Side-chain changes in a minibinder against acetylglutamate kinase

The binder covers a mostly helical surface of acetylglutamate kinase. Small and nonpolar side chains line the middle of this patch, with glutamines and charged residues around them. All structures and outcomes here are computed rather than measured, and each effect reflects how a structure prediction model rates the interface.

Target sequence: MRKLWEDHITWTRLAIISFAGDLPDLPATEARLLRNQVDIGNAIKPFYGNAAGNQLTRLLKEHITGAVALLQAAKGGDAAQVDTAKAAWYRNGNEIADFLSHANAANWPRSTMRSMMKGHLDQTLQEGVDRLQGDYAADIRDYDAIHHHILAMADALSSGIIKQFPRRFR

Starting binder, 85 residues: DDDDDEDEELEEELEEELEKYKDDPEKVKLMRKLMKMYFKAKKKGKVKLFKNNKSFLNFFRFALNLDAEDLKYFIKIMKELMKAQ

Modelled complex:
């Protein structure tokens, strides 16, 4: 899990930088980020089946598209548009948390999963805002915090799978 | 009239991009919907979401990477943003 989620934040940061700078590499960077969402969904298929893995991929792709919509609204500067996009993005974050919790409620309680996802979203939004505002020192510090949080999240997900399927982890 | 020339140039570039996906008519239909939303909003002077045509072109290229299901979701969000303006 660690590699996939570390890749996730890596490609997300690169996409934010390309998006904020209107760089011509954004489509290629985005394609790589979207592939990471497929890879994450595929990683759970051995444990939860193809349908669950595909649903996780769908929710994660919606997460990426919602983040772009939010960053685009932030570029535009209209508070109502930002609030609308932010609400949709955080709602998607709760959908991801609830999906994961439903699959393994004993090891992934709903409130824990929602809090963990919210923390990731808060930090990623701050990274995007700081990059858009040109506060590059803060933006770089945001990434250190994001990296620490995502590894803890990856470990919680891995631990929950191991506890649910102990015979597969001898 | 300079604006008309820029819009015509944008439309030509967007059509070039869509030609690459002519074998995926659902994506083309959804992408044309996104084009219509942009130009309709621009005609009304309500395009705070996009600084200029170049910004929209970059955004359009982002949306081209989405499959039809994800693109439907994205267009839904964009409609909500346009209403909030």
């Amino acid at each position: 899990m660690r590699k996939l989620w570390e890749d996730h934040i890596t490609w997300t940061r690169l996409a934010i930088i390309s998006f904020a700078g209107d760089l011509p590499d954004l489509p290629a960077t985005e394609a790589r980020l979207l592939r990471n969402q497929v890879d994450i969904g595929n990683a759970i298929k051995p444990f939860y089946g193809n349908a669950a893995g595909n649903q996780l991929t769908r929710l994660l792709k919606e997460h990426i598209t919602g983040a772009v919509a939010l960053l685009q609204a932030a570029k535009g500067g209209d508070a109502a548009q930002v609030d609308t996009a932010k609400a949709a993005w955080y709602r998607n974050g709760n959908e991801i948390a609830d999906f994961l919790s439903h699959a393994n409620a004993a090891n992934w309680p709903r409130s824990t999963m929602r809090s963990m996802m919210k923390g990731h979203l808060d930090q990623t939004l701050q990274e995007g805002v700081d990059r858009l505002q040109g506060d590059y020192a803060a933006d770089i510090r945001d990434y250190d915090a994001i990296h620490h949080h995502i590894l803890a999240m990856a470990d919680a997900l891995s631990s929950g799978i191991i506890k649910q399927f102990p015979r597969r982890f001898r | 009239d300079d604006d008309d020339d820029e819009d015509e140039e944008l439309e030509e570039e967007l059509e070039e991009e869509l030609e690459k996906y002519k074998d995926d008519p659902e994506k083309v239909k959804l992408m044309r919907k996104l084009m219509k939303m942009y130009f309709k909003a621009k005609k009304k002077g309500k395009v705070k979401l996009f600084k200029n045509n170049k910004s929209f072109l970059n955004f359009f290229r982002f949306a081209l990477n989405l499959d039809a299901e994800d693109l439907k979701y994205f267009i839904k969000i964009m409609k909500e943003l346009m209403k909030a303006q």

The binder makes contact through its third and fourth helices and the neighboring loops. All changes are in the binder, and each mutant is compared with the running best, initially the starting design.

S55Q is predicted to improve binding. In helix 3, binder Ser55 only grazes target Gln72, whereas the longer glutamine reaches it with a hydrogen bond, a likely source of the gain. Nearby packing shifts too, with binder Phe59 picking up target Val68 and binder Phe62 picking up target Ile64, although binder Asp67 loses its salt bridge to target Lys61. S55Q is carried forward.

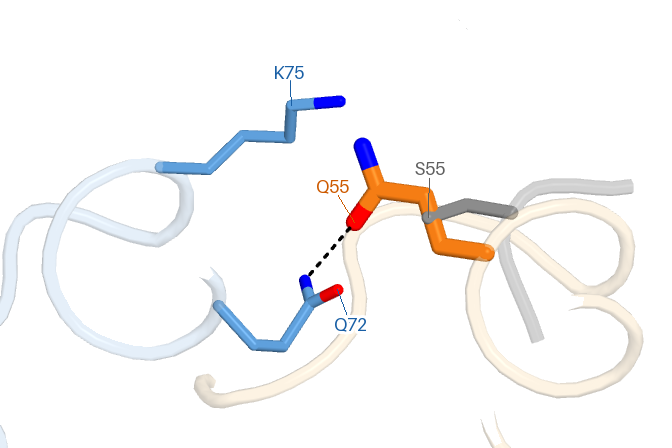
S55Q beside target Gln72 and Lys75, with the old side chain in gray, the new one in orange and target residues in blue. Dashes in these pictures mark polar contacts in a single prediction; only those that persist from model to model count as bonds in the text.

L49F/L81P/A84S ranks far lower. In the running best, binder loop residue Leu49 lies against target Gln72, Ala73 and Gln81, binder Leu81 against target Gln81, Thr84 and Ala85, and binder Ala84 against target Ala80 and Gln81. The mutant cannot be placed reliably, so its contacts are unknown. Proline may distort the end of helix 4, but its effect cannot be separated from the others.

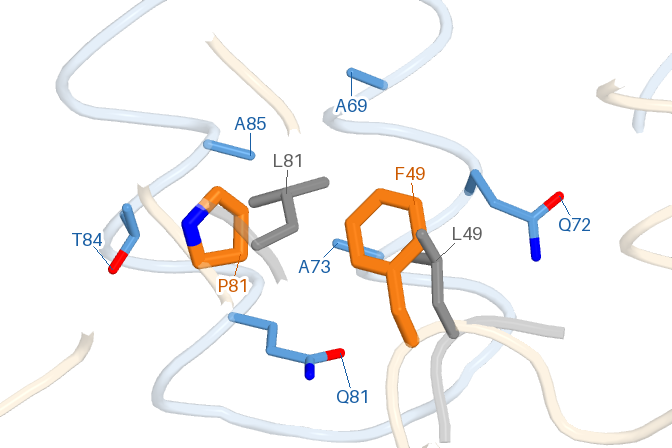
L49F and L81P near target Gln72, Ala73, Gln81, Thr84 and Ala85.

D70W/Y73R/Q85Y is expected to reduce affinity sharply. Beforehand, binder Asp70 forms salt bridges with target Arg58 and Lys61, binder Tyr73 rests on target Glu62 and Thr65, and binder Gln85 hydrogen-bonds to target Gln81. No dependable complex emerges afterwards. Removing an acid and adding an arginine near two basic target residues is plausibly unfavorable.

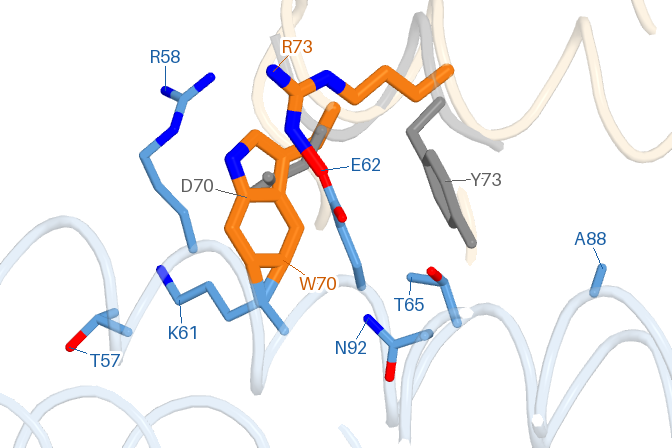
D70W and Y73R with target Arg58, Lys61, Glu62 and Thr65.

K51E/F62S/L81I is predicted to impair binding severely, leaving the binder's placement uncertain. Binder Phe62 in helix 3 normally spans target Glu30, Leu34, Ile64, Thr65 and Val68, a space that serine could hardly fill. The mutant also reverses the charge of binder Lys51, which hydrogen-bonds to the backbone of target Lys75, and replaces binder Leu81 with a beta-branched residue less suited to a helix. Any of these may contribute.

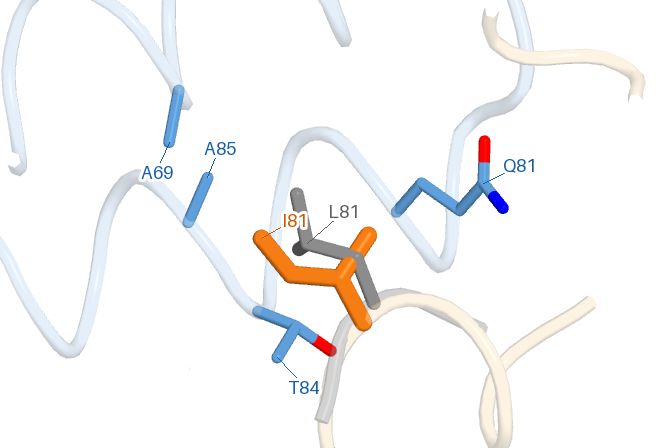
L81I laid onto the earlier design's pose, near target Ala69, Gln81, Thr84 and Ala85.

D70E/Q85L ranks lower. Binder Glu70 keeps the salt bridge to target Lys61 but not the one to target Arg58, which also loses its pairing with binder Glu69. At the binder's C-terminus, Leu85 still touches target Gln81, without glutamine's hydrogen bond. The loss of polar contacts at either site could explain the drop.

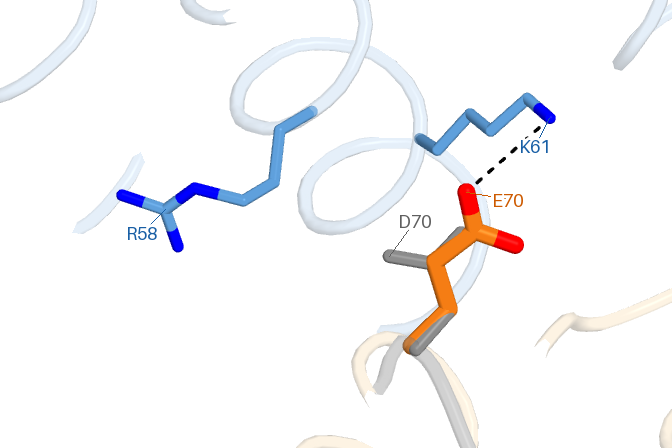
D70E facing target Arg58 and Lys61.

F59L/E69W is predicted to diminish binding. Binder Phe59 covers target Val68, Ala69 and Gln72, while the smaller leucine only skims Val68 and Gln72. Binder Trp69 stays against target Arg58 but cannot form glutamate's salt bridge. Some new packing elsewhere apparently does not compensate.

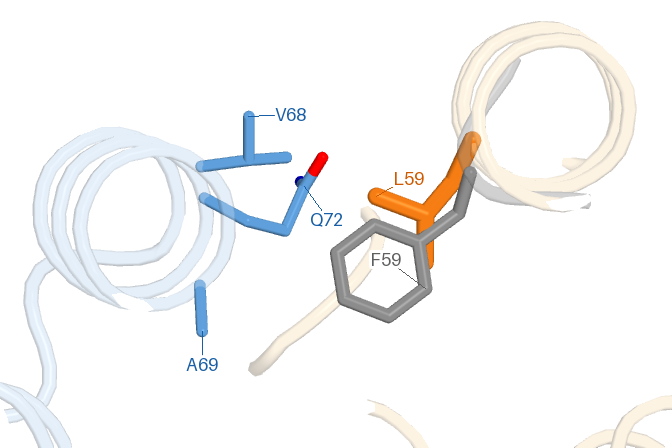
F59L over target Val68, Ala69 and Gln72.

With L49I, affinity is expected to be reduced. Isoleucine in this binder loop retains the backbone hydrogen bond to target Gln72 and the packing against target Gln72 and Ala73. It no longer reaches target Gln81, which also loses its hydrogen bond with binder Gln85. Since leucine and isoleucine are isomers, shape seems to matter here beyond hydrophobicity.

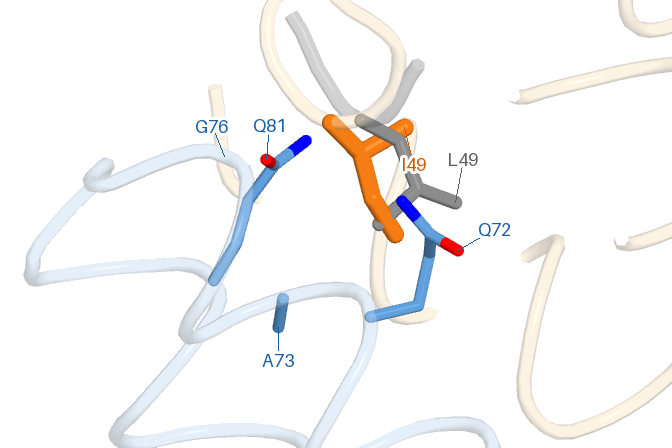
L49I among target Gln72, Ala73, Gly76 and Gln81.

Y73W/L81F ranks far below the running best. Both changes enlarge helix 4 side chains that already touch the target, Tyr73 at target Glu62 and Thr65, and Leu81 at target Gln81, Thr84 and Ala85. Crowding is a reasonable guess, but the mutant's modelled position is too uncertain to confirm it.

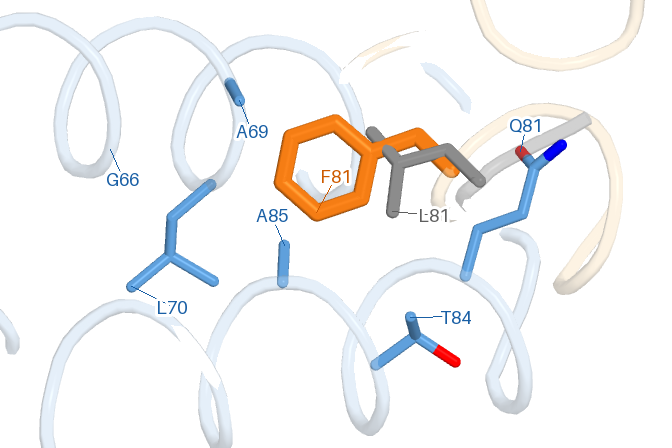
L81F superimposed on the earlier design's pose, with target Ala69, Gln81, Thr84 and Ala85.

K48L/L49H/L81V is predicted to impair binding. Binder Leu48 trades lysine's salt bridge with target Asp78 for contact with target Gln72 and Ala73. Binder His49 keeps the backbone hydrogen bond but now leans on target Gly76. The shorter binder Val81 loses target Thr84 and the backbone hydrogen bond to target Gln81. Binder Gln55 also switches from target Gln72 to Asp22, so the cost may be spread over several sites.

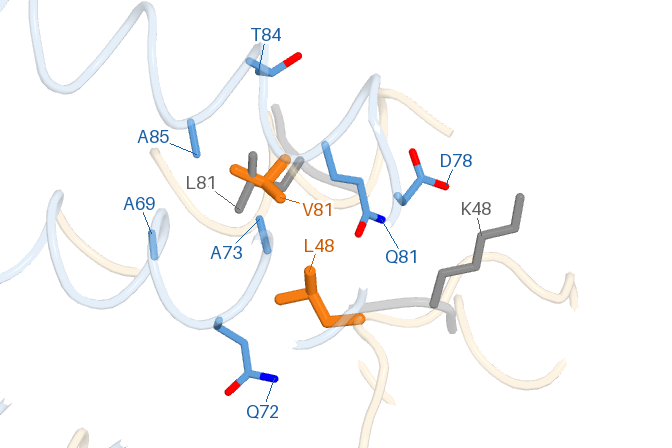
L81V and K48L with target Gln72, Ala73, Asp78, Gln81, Thr84 and Ala85.

F50Y/F59M/F62Y ranks lower. Binder Tyr50 touches target Gln72 just as phenylalanine does, and binder Met59 exchanges target Ala69 for Phe19. Binder Tyr62 holds on to target Glu30 and Val68 but gives up Leu34, Ile64 and Thr65. Its hydroxyl may be a poor match for that largely nonpolar site, though the change is not isolated here.

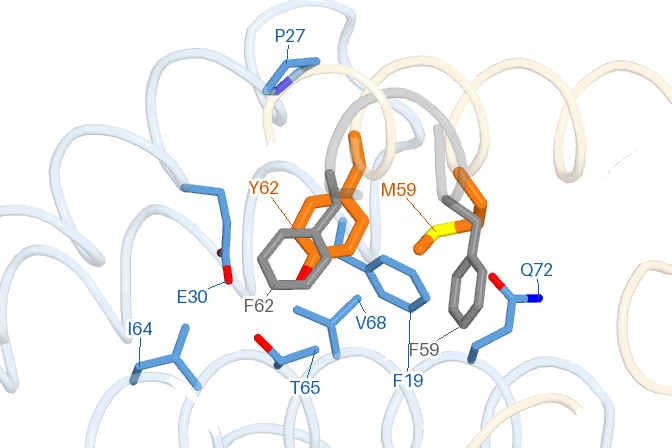
F62Y and F59M near target Phe19, Glu30, Ile64, Thr65, Val68 and Gln72.

L14E/N65Q/F74L is expected to enhance affinity. At the end of helix 3, binder Gln65 keeps asparagine's hydrogen bond to the backbone of target Pro27 and adds one to the backbone of target Ala31. Binder Leu74 meets target Thr65 as phenylalanine does, and binder position 14, in helix 1, has no consistent target contact in either form. The longer amide is an appealing explanation, but credit belongs to the set, and all three changes are carried forward.

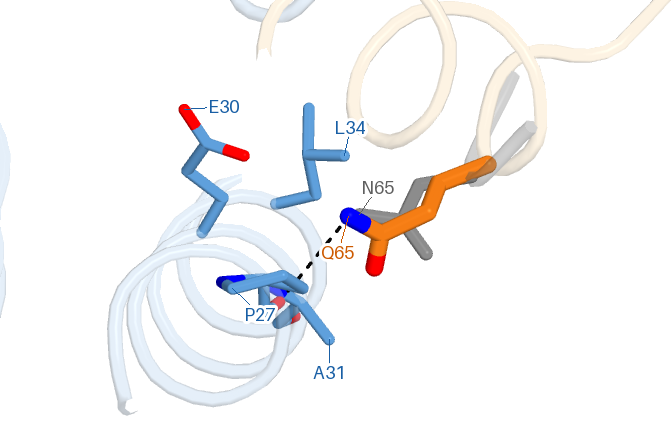
N65Q alongside target Pro27, Glu30, Ala31 and Leu34.

Y73I is predicted to diminish binding greatly. The ring of binder Tyr73 lies across target Glu62 and Thr65, and with isoleucine there the model finds no convincing arrangement of the two proteins. As a lone change, this marks the tyrosine as important, probably because a short, branched side chain cannot replace its reach and flat face.

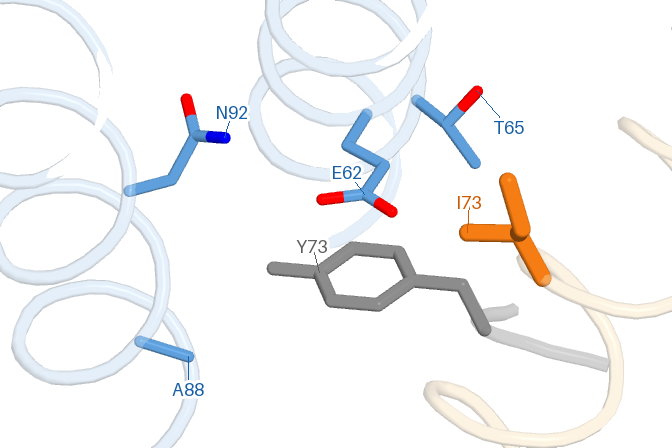
Y73I with target Glu62, Thr65, Ala88 and Asn92.

F62Y/Y73I ranks far lower. It alters both of the binder rings that touch target Thr65, and no trustworthy contacts can be read from the result. Y73I already causes a large drop alone, so this mutant says little about tyrosine at binder position 62.

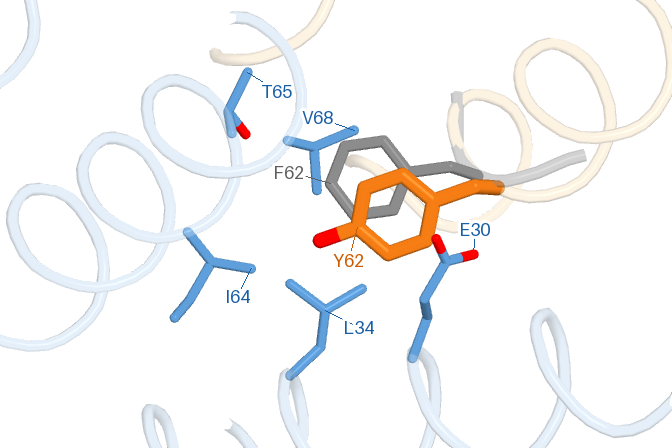
F62Y placed on the earlier design's pose, among target Glu30, Leu34, Ile64, Thr65 and Val68.

For Q55Y/Y73R/E80Y, a large reduction in affinity is expected. The changes remove the binder amide that hydrogen-bonds to target Gln72, replace binder Tyr73, and enlarge binder Glu80, which only brushes target Thr84 and Arg91. The mutant's placement is unresolved. Losing Tyr73 may be enough, since every mutant lacking it ranks far lower.

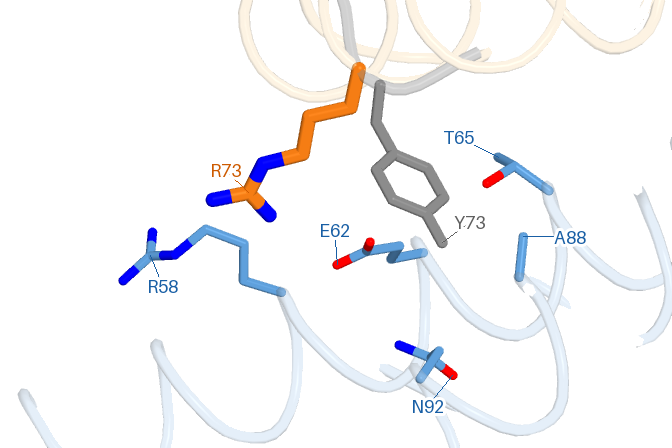
Y73R near target Arg58, Glu62, Thr65, Ala88 and Asn92.

Q55K is predicted to impair binding. Binder Lys55 gains a salt bridge with target Asp22, but it gives up the hydrogen bond to target Gln72 and sits close to the positive charge of target Lys75. Helix 3 also loses packing against target Leu26 and Pro27. These costs seem to outweigh the new ion pair.

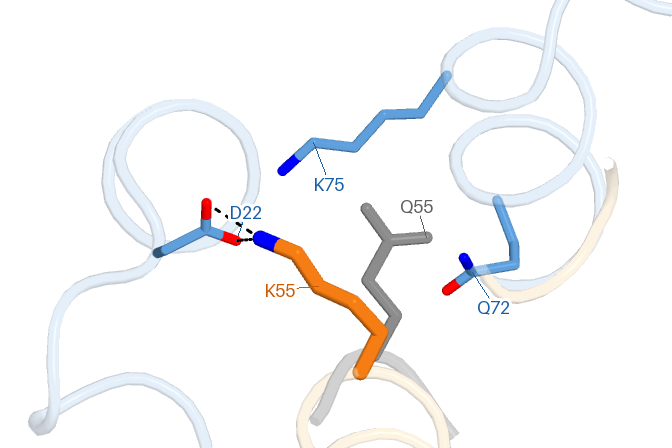
Q55K with target Asp22, Gln72 and Lys75.

D2S/D70T is predicted to boost binding. In the running best at this stage, binder Asp70 touches target Lys61 without its earlier salt bridges and lies near the like charge of target Glu62. Neutral threonine keeps the Lys61 contact, and binder Asp67 regains its salt bridge to that lysine. Binder position 2 makes no lasting contact before or after, so relief of repulsion is the likelier cause, although the changes are not tested apart. Both are kept.

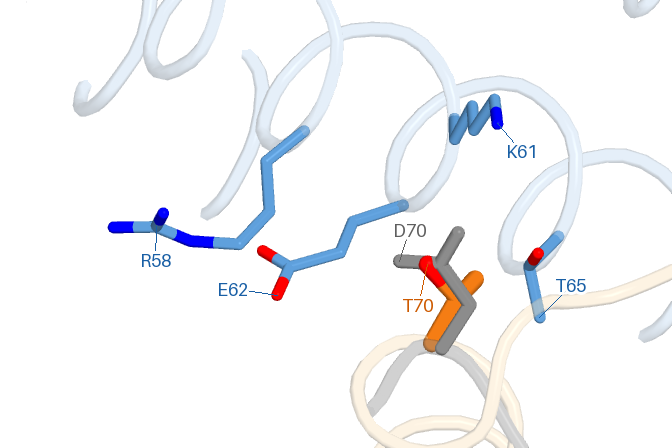
D70T beside target Arg58, Lys61, Glu62 and Thr65.

The best design overall carries D2S/L14E/S55Q/N65Q/D70T/F74L. It ranks far higher than the start, and its interface is predicted with confidence.

Final binder: DSDDDEDEELEEEEEEELEKYKDDPEKVKLMRKLMKMYFKAKKKGKVKLFKNNKQFLNFFRFALQLDAETLKYLIKIMKELMKAQ

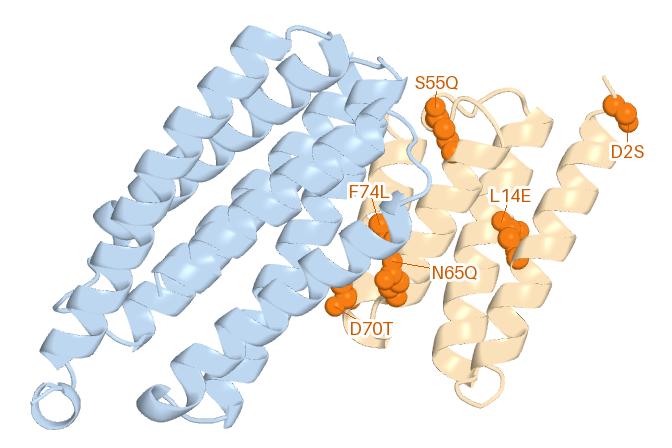
The whole final complex, with the target in pale blue, the binder in pale orange and side chains that differ from the start as orange spheres.

Against this target, the predictions favor a binder with closely fitted aromatic and leucine side chains. The clearest cases are binder Tyr73 over target Glu62 and Thr65, and binder Leu49 against target Gln72 and Ala73. Combined changes also point to binder Phe62 among target Leu34, Ile64 and Val68, binder Phe59 on target Val68, and binder Leu81 on target Gln81, Thr84 and Ala85.

Around that core, the predictions favor neutral polar residues: binder Gln55 for target Gln72 and, less certainly, binder Gln65 for the backbone of target Pro27 and binder Thr70 beside target Lys61. Salt bridges remain from binder Lys48 to target Asp78 and from binder Asp67 to target Lys61. In the binder, the predictions argue against replacing Tyr73, swapping Leu49 for isoleucine and, on the evidence of combined changes only, reshaping Phe59, Phe62 or Leu81. They also suggest avoiding a charge next to a like charge on the target, even when an opposite one is within reach.